The target was a phosphate transport regulator from Gammaproteobacteria: MFARFMPKEVKFFDLFNAQAHEIKLGAEALVAMLSALNHSEAQADIFAKEIDTIEDRADKINYQTVALLHSTFITPLDRDEIHQLTTQLDNVLDMIQNAARTMRVYNVRTATPEAIEFGRIIQLAAAKVAEGVALLSNMDNATAILAVCRDIDRLENEADEVLRTAMSKLFREEDNVKELIKLKGIYERLESVTDYCDNVGNLLQAIVLENS

The starting design was a 70-residue minibinder: FAQYGFEFLEMARDHPPEFRDAIIDRAERAGNPALVARARAVFALIDNGEGSDEDLAQRLADIFEVPQTN

A model of the two together, with the target as the first chain:
């Protein structure tokens, strides 16, 4: 009988981990899209559609988490923290999707070195988010979670440096105003993904400090 | 012409050293000291919170319409 039922505490952490896994897949698909832009527009469109499918799955996980929250009297974390965590995880993937869709709408035909560098940082940050979420089920992991949060902060700072350098180059060197506006919009969205990852890190840090 | 002026105003506010230095550099490379002076005046108005967004956007659009030769 017990082997067929998971405790509700385990269900919440399983849902967080499933949501974080979709974020990793979304980041991987974004990197693949950026790489494909330099070889095949058709292949880049396939990866953009993959991101849409990933986001659809993640939306269902978010809905399941909220539904479980409303049907559960005793929760493993503060109810507000559960709601914030699933919301912040959803925001990361929403921003990945927004960046990919914006590149399609703007008919971006090549990935600049700066966009590729953002992709690398995003993939590392997404992996760190998933690592931090996986550790959250055991508060004995507090030191490891805090180290993950520092790594996410470092990656966000790295992305901010890439953004400043990219913007300086863009404003000095791009003579086509329409292209300048497009690239600015794309770079800001790509950097924002790491900002949303850092928001998850800050929330994980707050949860650890409250529960340890 | 105001089509891009609000985007330029956003850039001047959100990326002050990157955008503003680039505009001055472009004007200097064009050999246009009057354009440099106009750009600096607009940036000062932005910093002081003076002028309407419409006026600032138009001034920035006018600056960007000066031909570049490089």
């Amino acid at each position: 009988m017990f082997a067929r039922f998971m405790p509700k505490e385990v269900k919440f952490f399983d849902l967080f981990n499933a949501q974080a896994h979709e974020i990793k897949l979304g980041a991987e698909a974004l990197v693949a899209m950026l790489s494909a832009l330099n070889h095949s527009e058709a292949q880049a469109d396939i990866f953009a559609k993959e991101i849409d499918t990933i986001e659809d799955r993640a939306d269902k996980i978010n809905y399941q988490t909220v539904a479980l929250l409303h049907s559960t009297f005793i929760t493993p974390l503060d109810r507000d923290e559960i709601h914030q965590l699933t919301t912040q995880l959803d925001n990361v993937l929403d921003m990945i999707q927004n960046a990919a869709r914006t590149m399609r709408v703007y008919n971006v035909r090549t990935a600049t070195p700066e966009a590729i560098e953002f992709g690398r940082i995003i993939q590392l940050a997404a992996a760190k988010v998933a690592e931090g979420v996986a550790l959250l089920s055991n508060m004995d992991n507090a030191t490891a979670i805090l180290a993950v949060c520092r790594d996410i902060d470092r990656l966000e700072n790295e992305a901010d440096e890439v953004l400043r350098t990219a913007m300086s180059k863009l404003f000095r060197e791009e003579d086509n105003v329409k292209e300048l506006i497009k690239l600015k919009g794309i770079y800001e969205r790509l950097e924002s993904v790491t900002d949303y990852c850092d928001n998850v890190g800050n929330l994980l840090q707050a949860i650890v400090l409250e529960n340890s | 012409f105001a089509q891009y002026g609000f985007e330029f105003l956003e850039m001047a506010r959100d990326h002050p050293p990157e955008f503003r230095d680039a505009i001055i550099d472009r004007a200097e490379r064009a050999g246009n000291p009057a354009l440099v002076a106009r750009a600096r005046a607009v940036f000062a108005l932005i910093d002081n919170g003076e002028g309407s967004d419409e006026d600032l956007a138009q001034r920035l659009a006018d600056i960007f319409e000066v031909p570049q030769t490089n």

The site was a mostly helical patch of the target, where hydrophobic Met167, Phe171, Val177, Leu180 and Ile181 lay among charged Arg172, Asp175, Lys184 and Glu188. As we go, residues numbered above 70 are the target's, and the rest are the binder's. All structures and binding effects here were predicted by computer, not measured at the bench.

## Round 1: Positions 10 and 11

We begin in helix 1, with tyrosine in place of Glu10 and leucine in place of Met11. Glu10 had formed a salt bridge with Lys184, while Met11 lay against Phe171, Leu180 and Lys184. Under these edits, predicted affinity fell sharply. No reliable pose emerged, so either the lost charge or the altered packing could have been responsible.

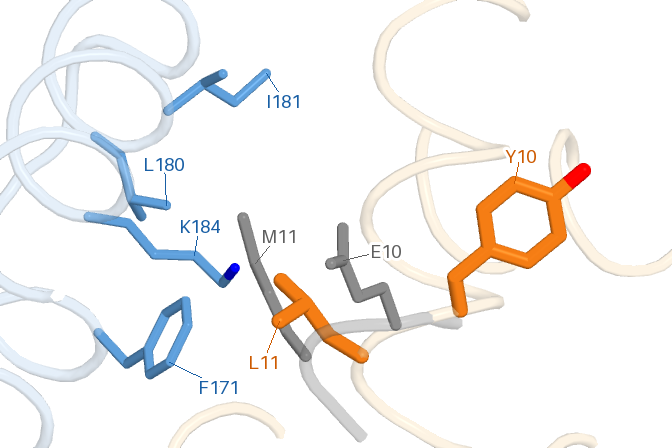
Tyrosine in place of Glu10 and leucine in place of Met11 near Phe171 and Lys184, with old side chains gray, new ones orange and target residues blue. Only one of the repeated predictions is pictured each time, with dashes for its possible hydrogen bonds; only those that persist from model to model count as bonds in the text.

## Round 2: Position 7

Next came proline in place of Glu7, a helix 1 residue touching Ile181. With this edit, the binder was predicted to bind less tightly. Its placement was uncertain, leaving no contacts to explain the drop.

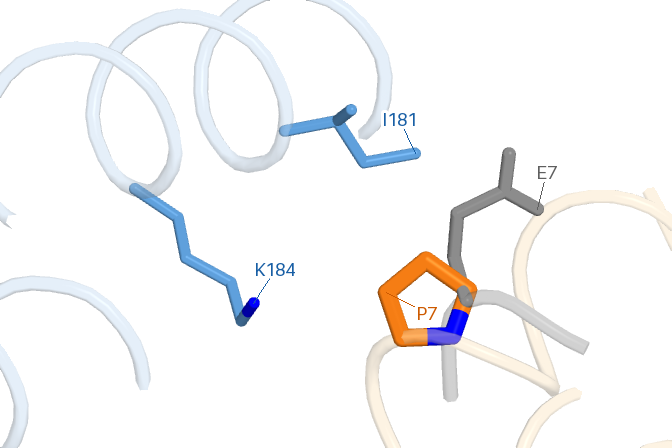
Proline in place of Glu7, near Ile181 and Lys184.

## Round 3: Position 64

Helix 4 received tryptophan in place of Phe64, which had rested on Val177. Computed binding strength was higher than for the start, and this became the working design. Trp64 kept Val177 and reached Leu180, so the larger ring probably covered the hydrophobic patch better. Elsewhere, Asp14 gained a salt bridge to Lys184.

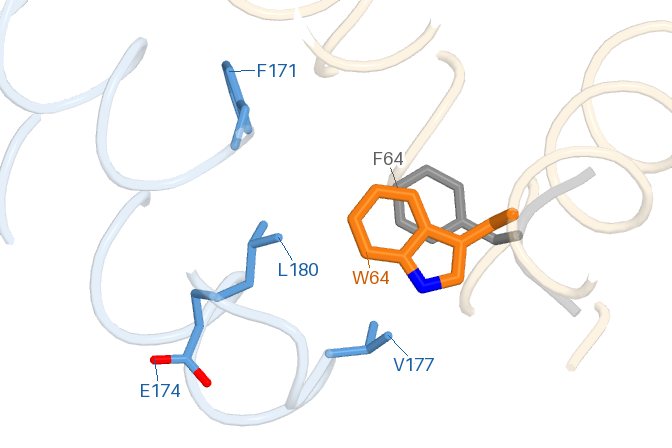
Tryptophan in place of Phe64, near Val177 and Leu180.

## Round 4: Position 21

In helix 2, serine went in place of Asp21, which had only grazed Arg172. Under this edit, modelled affinity moved upward, and serine was kept. It made a hydrogen bond to Arg172, suggesting that the small hydroxyl was better positioned than the carboxylate.

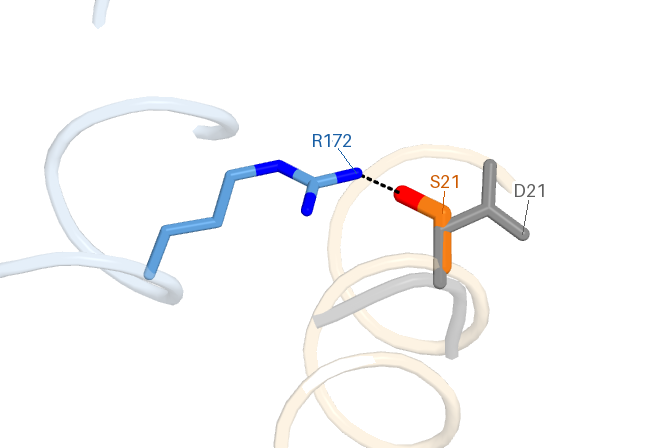
Serine in place of Asp21, beside Arg172.

## Round 5: Position 15

The loop after helix 1 took glutamate in place of His15, which had touched Leu163, Met167 and Phe171 and hydrogen-bonded to Glu188. With glutamate, the modelled binder appeared to bind far less tightly. It had no dependable pose; plausibly, an acid lost the ring's packing and repelled Glu188.

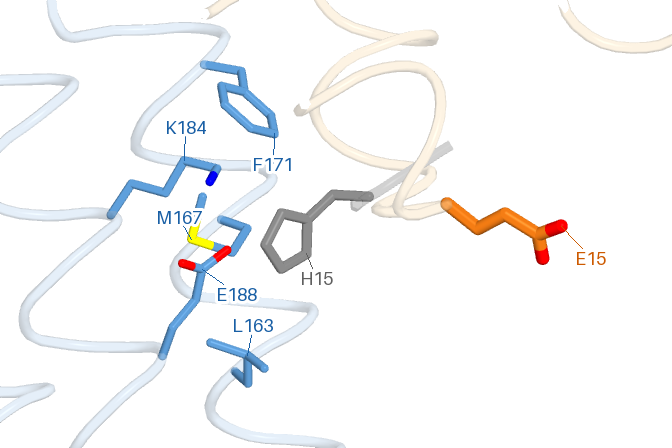
Glutamate in place of His15, laid onto the earlier pose near Met167, Phe171 and Glu188.

## Round 6: Position 19

Then came tryptophan in place of Phe19, which had met Phe171 from helix 2. Predicted binding strength was far lower than for the working design. The complex could not be placed reliably, perhaps because the double ring was too bulky here.

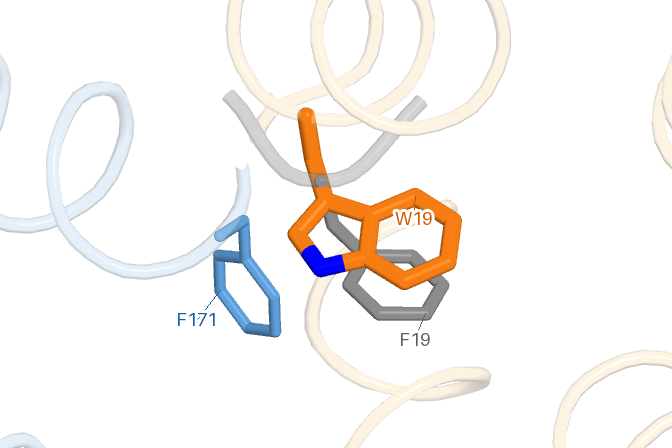
Tryptophan in place of Phe19, beside Phe171.

## Round 7: Positions 18 and 25

Helix 2 took alanine in place of Glu18 and asparagine in place of Asp25. Glu18 had lain across Arg164, Met167, Ser168 and Phe171, and Asp25 had made a salt bridge with Arg172. Under this pair, computed affinity dropped steeply. No trustworthy pose remained, and lost packing, lost charge or both may have contributed.

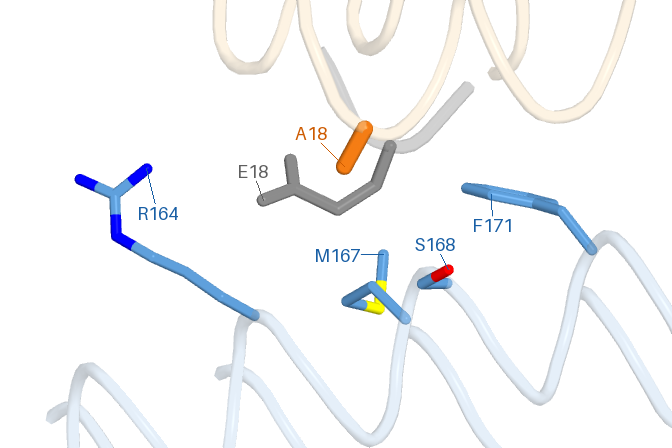
Alanine in place of Glu18, near Arg164, Met167, Ser168 and Phe171.

## Round 8: Position 29

Farther along helix 2, tryptophan went in place of Arg29, which then only brushed Arg172. With tryptophan, the binder was expected to bind much less tightly. There was no convincing pose, and so light an original contact did not explain the loss.

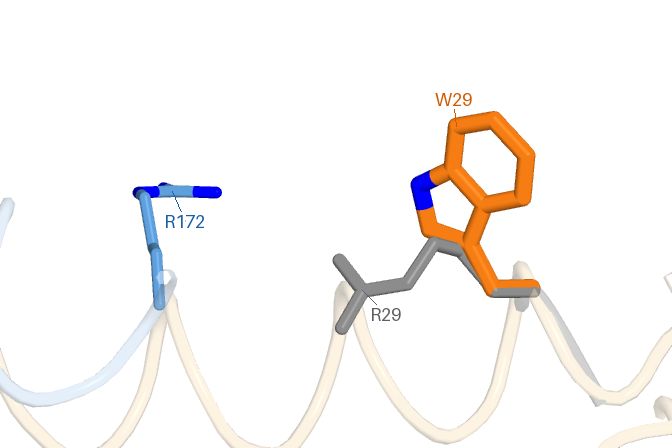
Tryptophan in place of Arg29, laid onto the earlier pose beside Arg172.

## Round 9: Positions 7 and 67

Proline in place of Glu7 returned, now with isoleucine in place of Pro67 in helix 4. Glu7 had touched Ile181, while Pro67 had no lasting target contact. Modelled binding strength was higher than for the working design, and both edits were carried forward.

Pro7 still met Ile181, and Ile67 found no regular partner. Elsewhere, Arg26 gained packing and a backbone hydrogen bond with Arg172, Trp64 reached Asp175, and Phe1 left Val177. Removing Pro67 may have steadied helix 4, but positions 21 and 64 had also changed since round 2, so isoleucine could not take sole credit.

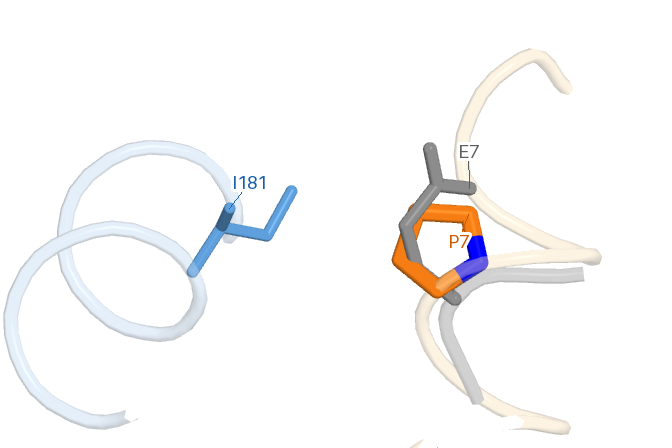
Proline in place of Glu7, beside Ile181.

## Round 10: Positions 18 and 19

This round put isoleucine in place of Glu18 and arginine in place of Phe19. Both old residues had touched Phe171, with Glu18 also spanning Arg164, Met167 and Ser168. Under these edits, predicted affinity moved far downward. The pose was unresolved, though losing an acid and adding a base probably suited this arginine-bearing target helix poorly.

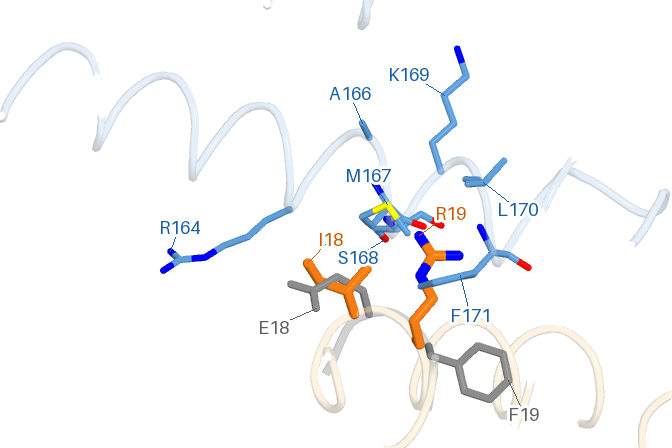
Isoleucine in place of Glu18 and arginine in place of Phe19, laid onto the earlier pose near Arg164, Met167 and Phe171.

## Round 11: Positions 15 and 19

Here tyrosine went in place of both His15 and Phe19. Each had contacted Phe171, and His15 also reached Leu163, Met167 and Glu188. With both tyrosines, the binder was predicted to bind about as tightly, and the working design stood.

Tyr19 stayed on Phe171, while Tyr15 kept the Glu188 hydrogen bond and traded Leu163 for Lys184. Gln68 hydrogen-bonded to the Asp175 backbone, Met11 lost a contact with Ile181, and Asp14 lost both its salt bridge and its unfavorable closeness to Glu188. Gains and losses may have cancelled.

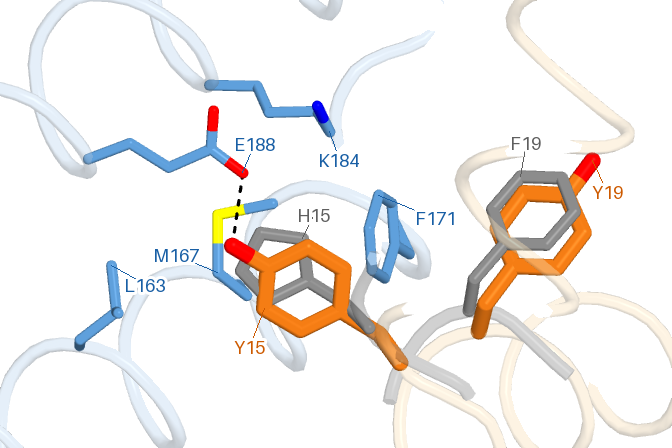
Tyrosines in place of His15 and Phe19, near Met167, Phe171 and Glu188.

## Round 12: Positions 8 and 29

Next were tryptophan in place of Phe8, which had leaned on Val177 from helix 1, and tyrosine in place of Arg29, by then hydrogen-bonded to the Arg172 backbone. Computed binding strength was far below that of the working design. Without a credible pose, crowding near Val177 and loss of that bond both remained possible causes.

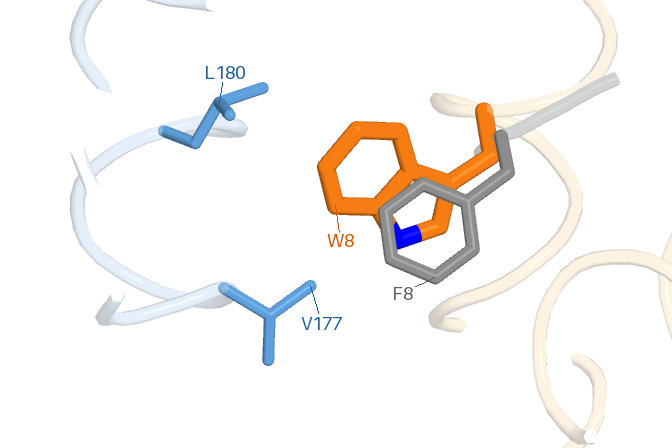
Tryptophan in place of Phe8, near Val177 and Leu180.

## Round 13: Positions 15 and 21

Tyrosine in place of His15 came back, with aspartate in place of Ser21. His15 had held its hydrophobic neighbors and Glu188, and Ser21 had hydrogen-bonded to Arg172. Under these edits, modelled affinity rose, giving a new working design.

Tyr15 retained Leu163, Met167, Phe171 and the Glu188 bond while adding Lys184. Asp21 again only skimmed Arg172, and Met11 and Asp14 lost the same contacts as in round 11. Because serine had earlier outranked aspartate, tyrosine seemed the likelier contributor, though it was never tried alone.

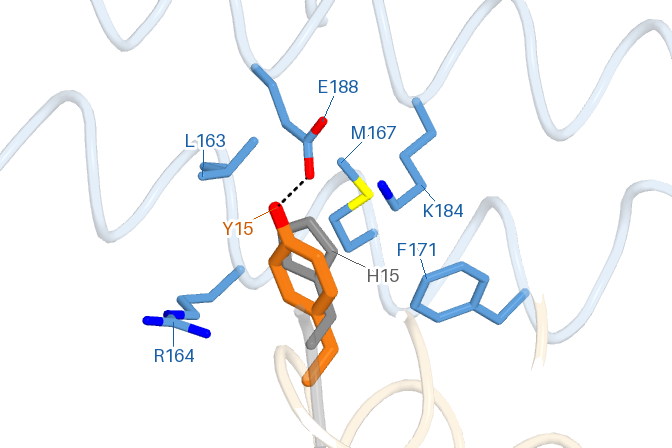
Tyrosine in place of His15, near Leu163, Met167, Phe171, Lys184 and Glu188.

## Round 14: Position 19

Valine then went in place of Phe19, the partner of Phe171. With valine, the computed binder appeared to bind far less tightly. Val19 still touched Phe171, but Tyr15 lost Phe171 and Lys184, and Phe8 moved from Val177 to Phe171, Leu180 and Ile181. The smaller side chain apparently let the interface shift.

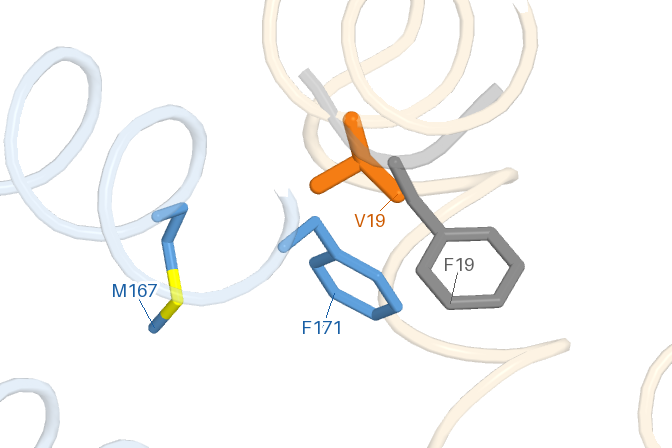
Valine in place of Phe19, near Met167 and Phe171.

## Round 15: Position 26

Helix 2 took histidine in place of Arg26, which had hydrogen-bonded to the backbones of Phe171, Arg172 and Glu174 and formed a salt bridge with Asp175. Predicted binding strength was much lower than for the working design. His26 held only Arg172, probably lacking the reach and charge for more. Trp64 also lost Asp175, and Arg29 exchanged its backbone bond for a like-charge approach to Arg172.

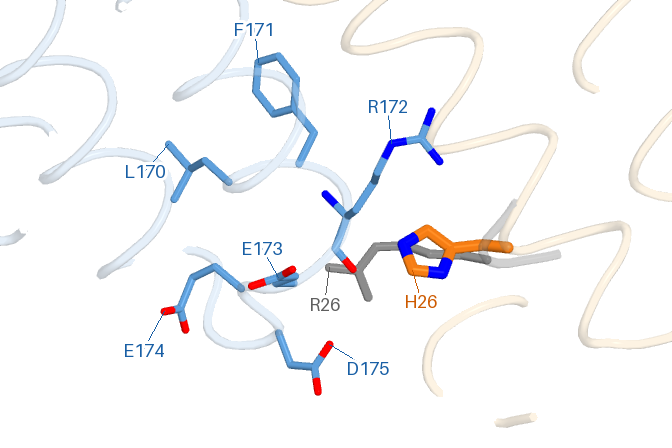
Histidine in place of Arg26, near Phe171, Arg172, Glu174 and Asp175.

## The design and its lessons

The best design overall came from round 13 and was predicted to bind far better than the start. It differed by Pro7, Tyr15, Trp64 and Ile67: FAQYGFPFLEMARDYPPEFRDAIIDRAERAGNPALVARARAVFALIDNGEGSDEDLAQRLADIWEVIQTN

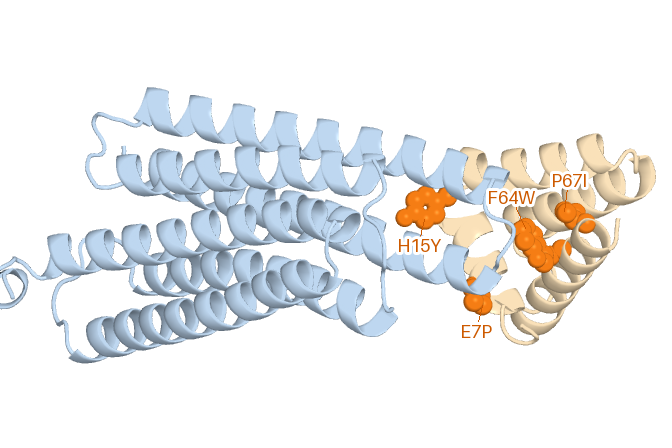
The whole final complex, with the target pale blue, the binder pale orange and side chains that differ from the start as orange spheres.

So what did this target want? Around its Phe171, the predictions favored a hydrogen-bonding ring at binder position 15, reaching Glu188, and a single aromatic ring at 19. They favored tryptophan at 64 over Val177, and arginine at 26 to grip the target backbone and Asp175. Tyr4, Phe8 and Met11 supplied further packing, Glu18 lay along the target helix, Glu10 and Asp25 paired with Lys184 and Arg172, and Arg29 bonded to the backbone, although most of these were never varied alone.

The predictions argued against an acid at 15, a much larger or smaller residue at 19, histidine at 26 and tryptophan at 29. Proline at 7 was favored only alongside other edits, so it had to be judged in context.